# Fitting an antibody to a charged helical surface

Charged and polar side chains are comfortable in water, so a binder that covers them has to replace the interactions they lose. The site considered here, on a phosphoribulokinase/uridine kinase domain-containing protein from Turicibacter sanguinis, mixes such residues with nonpolar ones across helices and a loop. All structures and binding effects described here are predicted by computation, and none has been measured.

Target sequence: MKLSNQTLVNSIPVLSKLNQLELPVKVAFILAKNIKEVDQSLGSYNETRNKLLRQYAEKDEQGMPKADEMGNIIFKEGCHEKWMEEIRELLELKVNLKIEPISTHDLFKAEISISPSELEKIEFMIKG

Starting antibody Fv: VH: QITLKESGPTLVKPTQTLTLTCTVSGFDLYQYEVHWIRQPPGKALEWLGVIRTVGSTDYNAAFMSRLTITKDNSKNQVVLTMNNMDPVDTATYYCARLDTVFNALDYWGQGTLVTVSS VL: DIQMTQSPSSLSASVGDRVTITCKASQDIDNGLAWYQQKPGKAPKLLIYDASNRLTGVPDRFSGSGYGTDFTFTISSLQPEDIATYFCQQSYSTELTFGQGTKLEIK

This is the structural model for those sequences.
């Protein structure tokens, strides 16, 4: 299955929420496998993102990206736009994942509360 | 301003369950994985386990039957639970984040000493 | 798992001396090795990643080298503030493992 890094990033809060729930064994097993696939792919995305950030951000005494008091990254002069362009390209990049679909019937029988917008963000692993 | 801080009981009786909380600031638990490591007094560091961005975990095989790591991203917290504590589990417990560019533990908490005794 | 054997276990040297610590992996780990400094009563501090890359802000007197199974950490001119225990750690596999440490003292 080919998914963009943006799709994976958008799924994080919903998948984190579902991972905390007690679910029927079959659903829990499939979800756990899919979460490991997503986590592995996000590792590569985060590595590339952090390399780009170190390239364009001002650095603190430890060599880490500098942040203001609000936690916003402080970029080198003229570099914020360049970083935005490269991160957009990275987010649009598609990667292959081994995702086993979860039946909508089985998921809904688990008596969970999920909003339509949350469900949309994990639609790539749902069938039927 | 990246920080991690361990909190929880400093004295635990044998057979009890230890619960430690790692509170993080200055980085996002959706972007960094957190590891738990312990150090018995005067001994080497022992890796306990990791929790990743979405919440997948891996544990040291020697501890996996007693060990659970969870997190709450909205509270910036990672929680270690270790069942059936024994005096040999007396150690300083650390949480640390893994930096994916360095592939190394770049920031550590100050650690908390947990003593297991009657 | 990957075992890390560090030597010596303790070392005593004078200010200005060159100090060398070695770490050997039980299997090939490429350059997947980090070095940490732990001062008494403190958490470990990362000094070197990928066997040879010094973090920004770490003094030039600290260096690392190696590839495969044999790794070396060097302090070119020992300073009084370098009193600490030094650890290697393999980062090649998911299950992290540490060397047993080298306690460095100043004469």

HC and LC denote the antibody's heavy and light chains, each numbered sequentially. Every step mutates the best design so far, called the reference, and is compared with it.

## CDR-H2 and the helix around target Asp39

Step 1 makes HC Gly55Tyr in CDR-H2, and predicted affinity decreases sharply. The glycine backbone hydrogen-bonds to target Asn19, whereas the tyrosine variant cannot be placed reliably on the target. The loop may need glycine's small size or its backbone freedom. The starting design remains the reference.

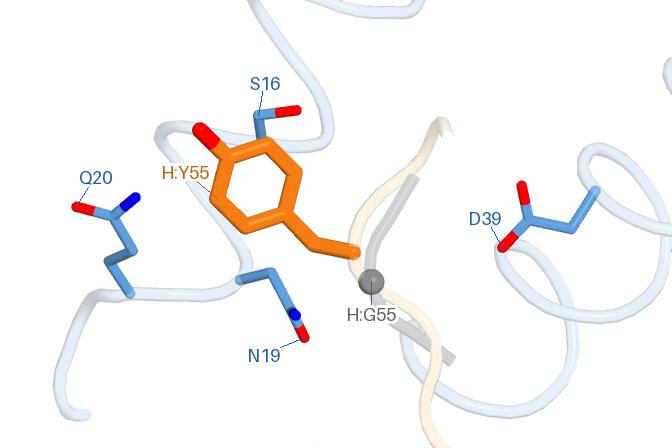
HC Gly55Tyr, with the old residue in gray, the new one in orange, and target Ser16, Asn19, Gln20 and Asp39 in blue. In every panel, a dashed line is a polar contact in that particular model; some don't hold up in repeat predictions, and the text doesn't count them.

Step 2, HC Ser56Asp, is predicted to bind far worse. Serine rests against target Lys36 and Asp39, hydrogen-bonding to the latter through both backbone and side chain. The variant has no dependable bound model, but a carboxylate this close to Asp39 would plausibly be repelled. Serine stays.

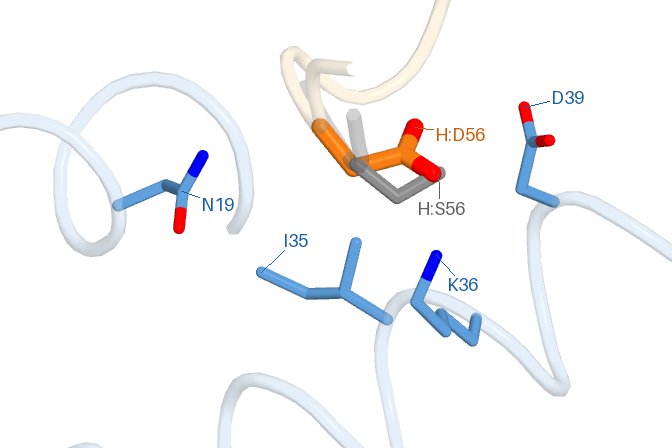
HC Ser56Asp with target Asn19, Ile35, Lys36 and Asp39.

Step 3 pairs HC Val54Trp in CDR-H2 with HC Phe102Tyr in CDR-H3, and computed binding goes down steeply. Valine nestles against target Leu15, Ile35 and Asp39, while phenylalanine lies on target Arg54 and Met64. No convincing complex emerges for the variant. Tryptophan may overfill the valine's space, but this step cannot separate the mutations, and neither is kept.

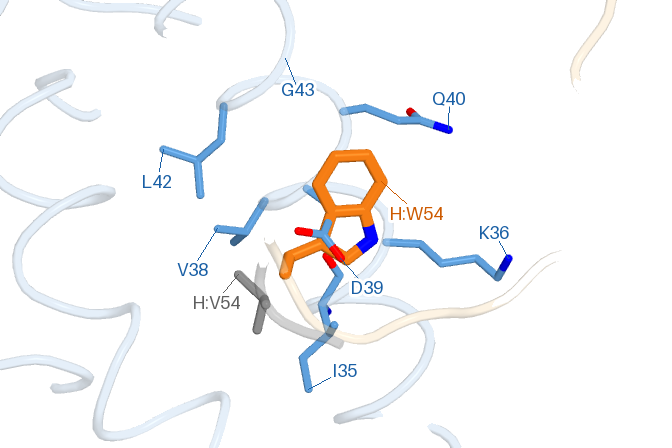
HC Val54Trp, with the variant laid onto the earlier design's pose, near target Ile35, Val38, Asp39 and Leu42.

With HC Arg52His in step 4, predicted affinity is essentially unchanged. Histidine leans on target Asp39 as arginine does, and HC Tyr32 gains contact with target Asn50. Arginine's positive charge seems to offer little advantage here despite the acidic neighbor. The reference is unchanged.

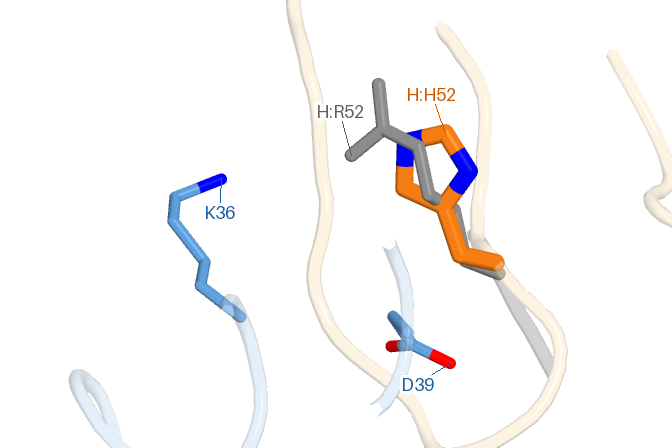
HC Arg52His beside target Lys36 and Asp39.

## The target loop facing CDR-L2 and CDR-H3

Step 5 introduces LC Thr56Asn in CDR-L2, which is expected to neither help nor hurt. Threonine touches target Gly63, and asparagine reaches Gln62 as well, while HC Tyr107 loses contact with target Met64. These changes may offset each other or simply matter little. Threonine is retained.

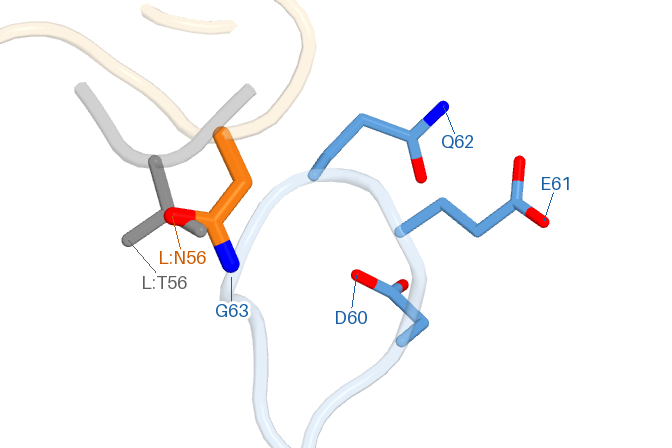
LC Thr56Asn with target Asp60, Glu61, Gln62 and Gly63.

In step 6, HC Phe102Leu leaves computed binding about level. The ring lies against target Arg54 and Met64, whereas leucine only grazes Arg54. This suggests that the ring's contacts contribute little, although they are plain to see in the model. The mutation is not carried forward.

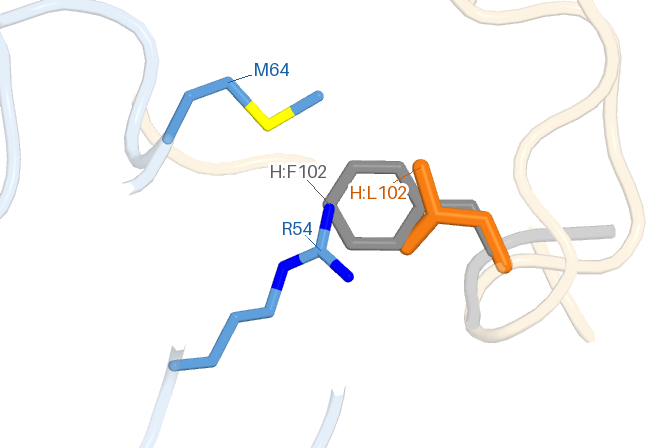
HC Phe102Leu near target Arg54 and Met64.

## Helical surfaces beneath the heavy-chain loops

Step 7, HC Thr100Phe in CDR-H3, is expected to enhance affinity. Threonine touches target Glu47 and hydrogen-bonds to Asn50. Phenylalanine gives up that bond and spreads over Gly43, Asn46 and Glu47. A glycine leaves an open patch on a helix, and covering it with a ring may be worth more than the lost bond. This variant becomes the reference.

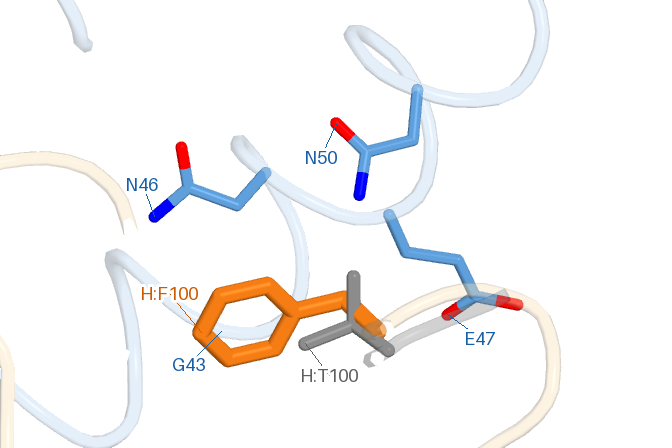
HC Thr100Phe with target Gly43, Asn46, Glu47 and Asn50.

Step 8 makes HC Tyr30Phe in CDR-H1, and the variant is predicted to bind about as well as the reference. Both rings sit on target Ile12 and Pro13, and phenylalanine also meets Ser16. The hydroxyl appears dispensable on this largely nonpolar patch. The reference stays as it is.

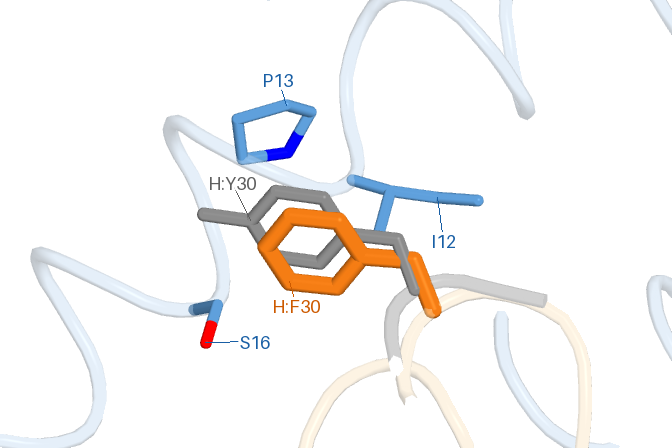
HC Tyr30Phe beside target Ile12, Pro13 and Ser16.

Step 9 combines HC Tyr30Phe with HC Thr53Leu in CDR-H2, and predicted affinity increases. HC Phe30 makes the same contacts as in step 8. Leucine keeps the backbone hydrogen bond to target Asp39 but trades threonine's side-chain bond for contact with target Leu42. Since Tyr30Phe alone is neutral, the gain probably comes from this nonpolar pairing of leucines. Both mutations enter the reference.

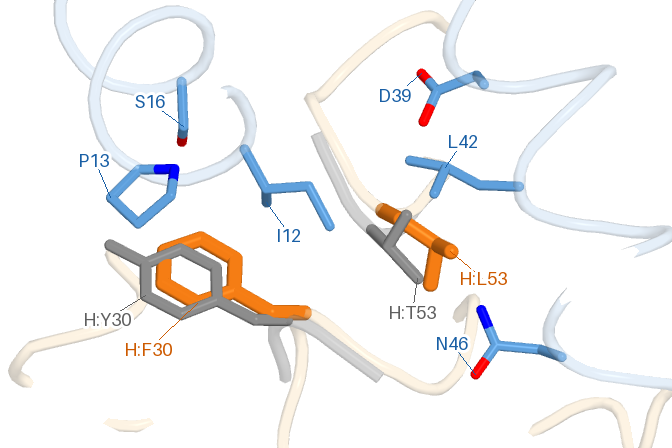
HC Thr53Leu and HC Tyr30Phe with target Ile12, Pro13, Ser16, Asp39, Leu42 and Asn46.

## CDR-H2 along target Ile35 to Leu42

HC Val54His, in step 10, is expected to reduce affinity greatly. In the reference, valine fits among target Ile12, Leu15, Ile35 and Asp39, with its backbone bonded to Asp39. The histidine variant yields no trustworthy placement. A larger, more polar ring probably suits this mostly aliphatic niche poorly, and crowding would also fit the tryptophan result in step 3. Valine stays.

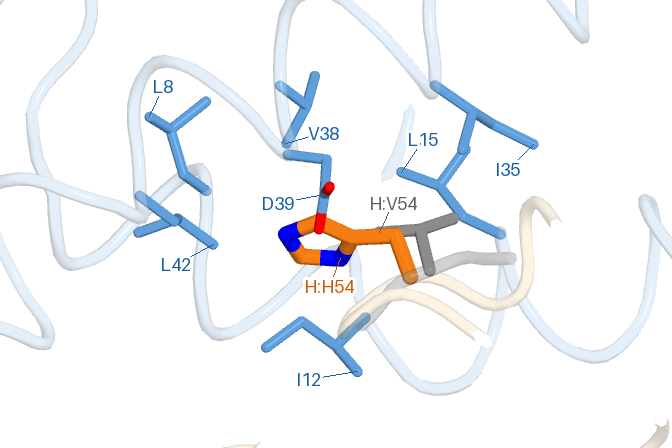
HC Val54His among target Ile12, Leu15, Ile35, Val38, Asp39 and Leu42.

In step 11, HC Thr57Lys makes computed binding go down. Threonine only brushes target Lys36, and lysine finds no lasting partner. The salt bridge from HC Asp58 to Lys36 disappears, as do contacts of HC Val101 with target Arg54 and LC Thr56 with target Gln62. The added positive charge may disturb the neighboring ion pair. The mutation is dropped.

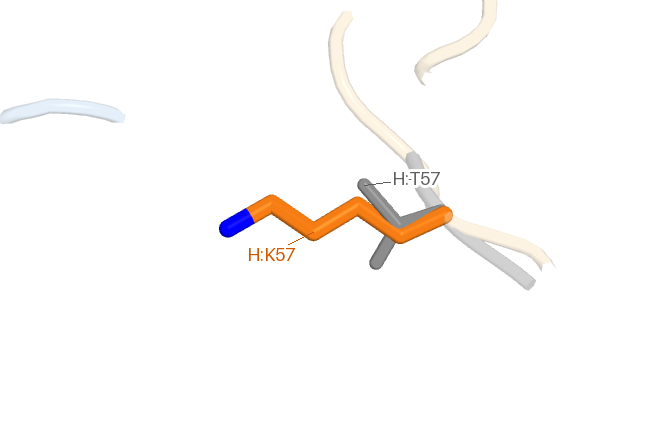
HC Thr57Lys, with no target residue close enough to be drawn.

Step 12, HC Leu53Phe, is predicted to bind worse. The ring preserves leucine's backbone bond to target Asp39 and its contact with Leu42, and also presses on Asp39, Gly43 and Asn46. However, HC Phe100 loses target Asn46, and LC Thr56 loses target Gln62. The two phenylalanines may compete for one stretch of helix, so that a local gain costs a neighbor its fit. Leucine is kept.

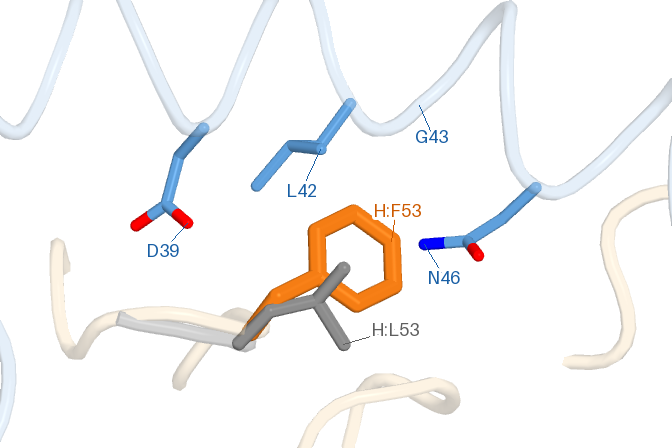
HC Leu53Phe with target Asp39, Leu42, Gly43 and Asn46.

## CDR-H3, CDR-H2 and the helix running to target Arg54

Step 13 places HC Val101Arg in CDR-H3, and predicted affinity decreases substantially. Valine lies against target Asn50, Lys51 and Arg54. Arginine merely skims Asn50 and Arg54, and the salt bridge between HC Asp99 and Arg54 is lost. Repulsion from the target's two basic side chains is a likely cause. The reference does not change.

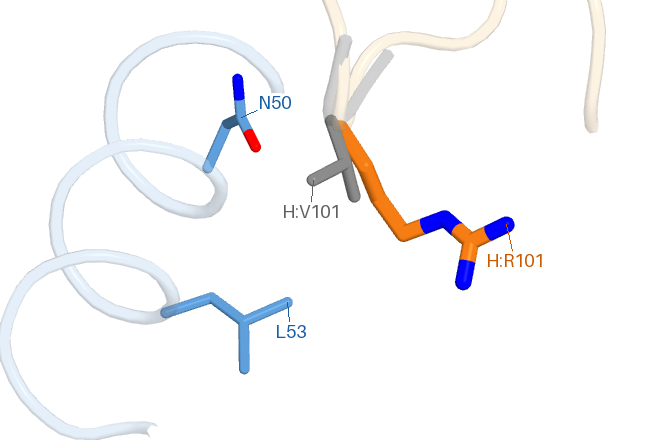
HC Val101Arg, with the old binder laid onto the new pose, near target Asn50 and Leu53.

Step 14 makes HC Val101Tyr, which is expected to help. Tyrosine covers the same target Asn50, Lys51 and Arg54 as valine, while Asn50 gains contact with HC Asp99 and a backbone hydrogen bond with HC Phe100. An uncharged ring can lie along lysine and arginine side chains, and here it may also settle the loop against the helix. The variant is the new reference.

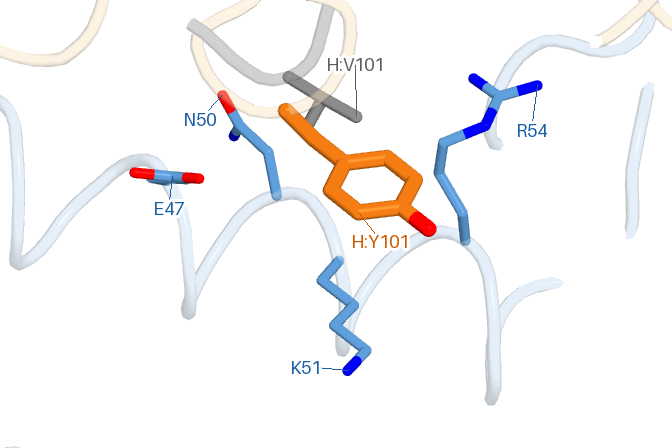
HC Val101Tyr with target Glu47, Asn50, Lys51 and Arg54.

Step 15 joins HC Asp58Tyr in CDR-H2 to HC Tyr101Val, and computed binding goes down markedly. HC Tyr58 makes only glancing contact with target Lys36, where aspartate forms a salt bridge. Valine keeps tyrosine's partners and adds target Glu47. Elsewhere, HC Tyr107 gains a hydrogen bond to target Gln62, but HC Phe30, Ser56 and Asp99 lose some packing. Reversing step 14 presumably explains part of the drop, and the missing salt bridge may add to it. Neither mutation is kept.

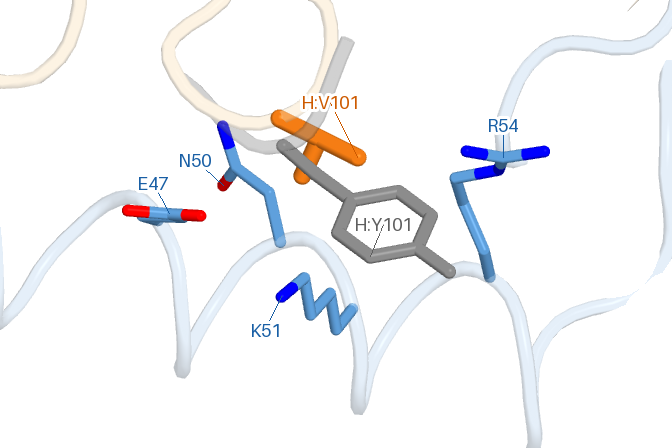
HC Tyr101Val with target Glu47, Asn50, Lys51 and Arg54.

In step 16, HC Phe100Ser is expected to hurt badly. Serine still touches target Asn46 and Glu47, but the Gly43 contact and the backbone bond to Asn50 vanish. HC Phe30 also loses target Ser16, and HC Asp106 loses target Met64. New hydrogen bonds from HC Gln31 to Asn46 and HC Asp99 to Asn50 apparently do not compensate. As in step 7, covering this surface seems to matter more than polar pairing, and phenylalanine stays.

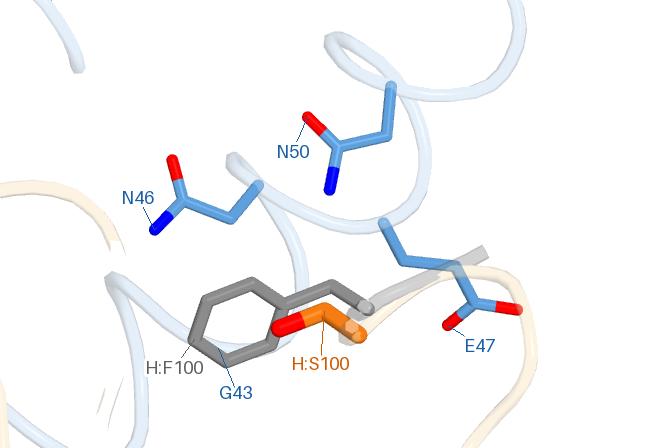
HC Phe100Ser with target Gly43, Asn46, Glu47 and Asn50.

Step 17 combines HC Leu53Ala with HC Tyr101Val, and the variant is predicted to bind much worse. Alanine holds the backbone bond to target Asp39 but cannot reach Leu42. Valine touches target Glu47 in place of Arg54, and the Asn50 contacts gained in step 14 disappear. Both smaller side chains plausibly give up useful packing, though their shares are not isolated. Both mutations are discarded.

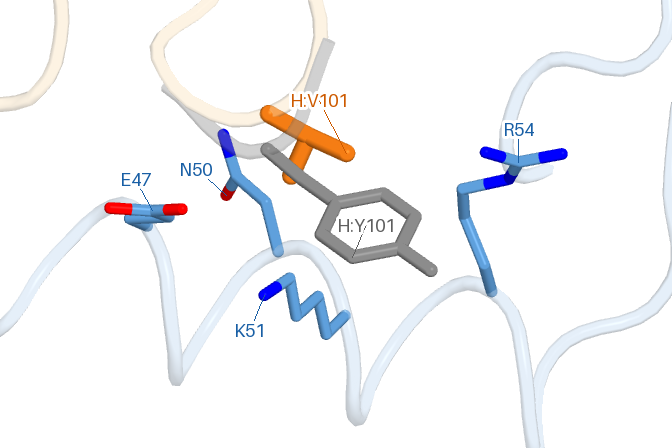
HC Tyr101Val beside target Glu47, Asn50, Lys51 and Arg54.

## The whole interface

The best design overall is the reference from step 14, carrying HC Tyr30Phe, Thr53Leu, Thr100Phe and Val101Tyr with an unchanged LC. It is predicted to bind far better than the starting antibody, and its interface is modelled with confidence.

Final sequence: VH: QITLKESGPTLVKPTQTLTLTCTVSGFDLFQYEVHWIRQPPGKALEWLGVIRLVGSTDYNAAFMSRLTITKDNSKNQVVLTMNNMDPVDTATYYCARLDFYFNALDYWGQGTLVTVSS VL: DIQMTQSPSSLSASVGDRVTITCKASQDIDNGLAWYQQKPGKAPKLLIYDASNRLTGVPDRFSGSGYGTDFTFTISSLQPEDIATYFCQQSYSTELTFGQGTKLEIK

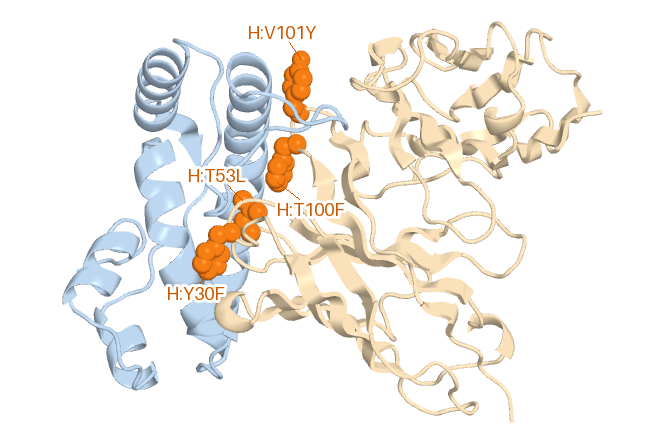
The final complex, with the target in pale blue, the binder in pale orange, and the side chains that differ from the start as orange spheres.

The predictions favor an interface carried by CDR-H2 and CDR-H3. In CDR-H3 they prefer uncharged aromatic rings, with HC Phe100 over target Gly43, Asn46 and Glu47, and HC Tyr101 along target Asn50, Lys51 and Arg54. In CDR-H2 they prefer a close fit: a medium aliphatic side chain at HC 53 against target Leu42, a compact nonpolar one at HC 54, glycine at HC 55, and serine at HC 56 to bond with target Asp39. An acid at HC 58 opposite target Lys36 also looks useful, though it is never tested alone. HC 30, 52 and 102 and LC 56 tolerate the single substitutions tried.

The predictions disfavor bulky rings at HC 53 to 55 and small polar residues at HC 100. They also argue against adding a charge near a like charge on the target, whether an acid at HC 56 or a base at HC 57 or 101.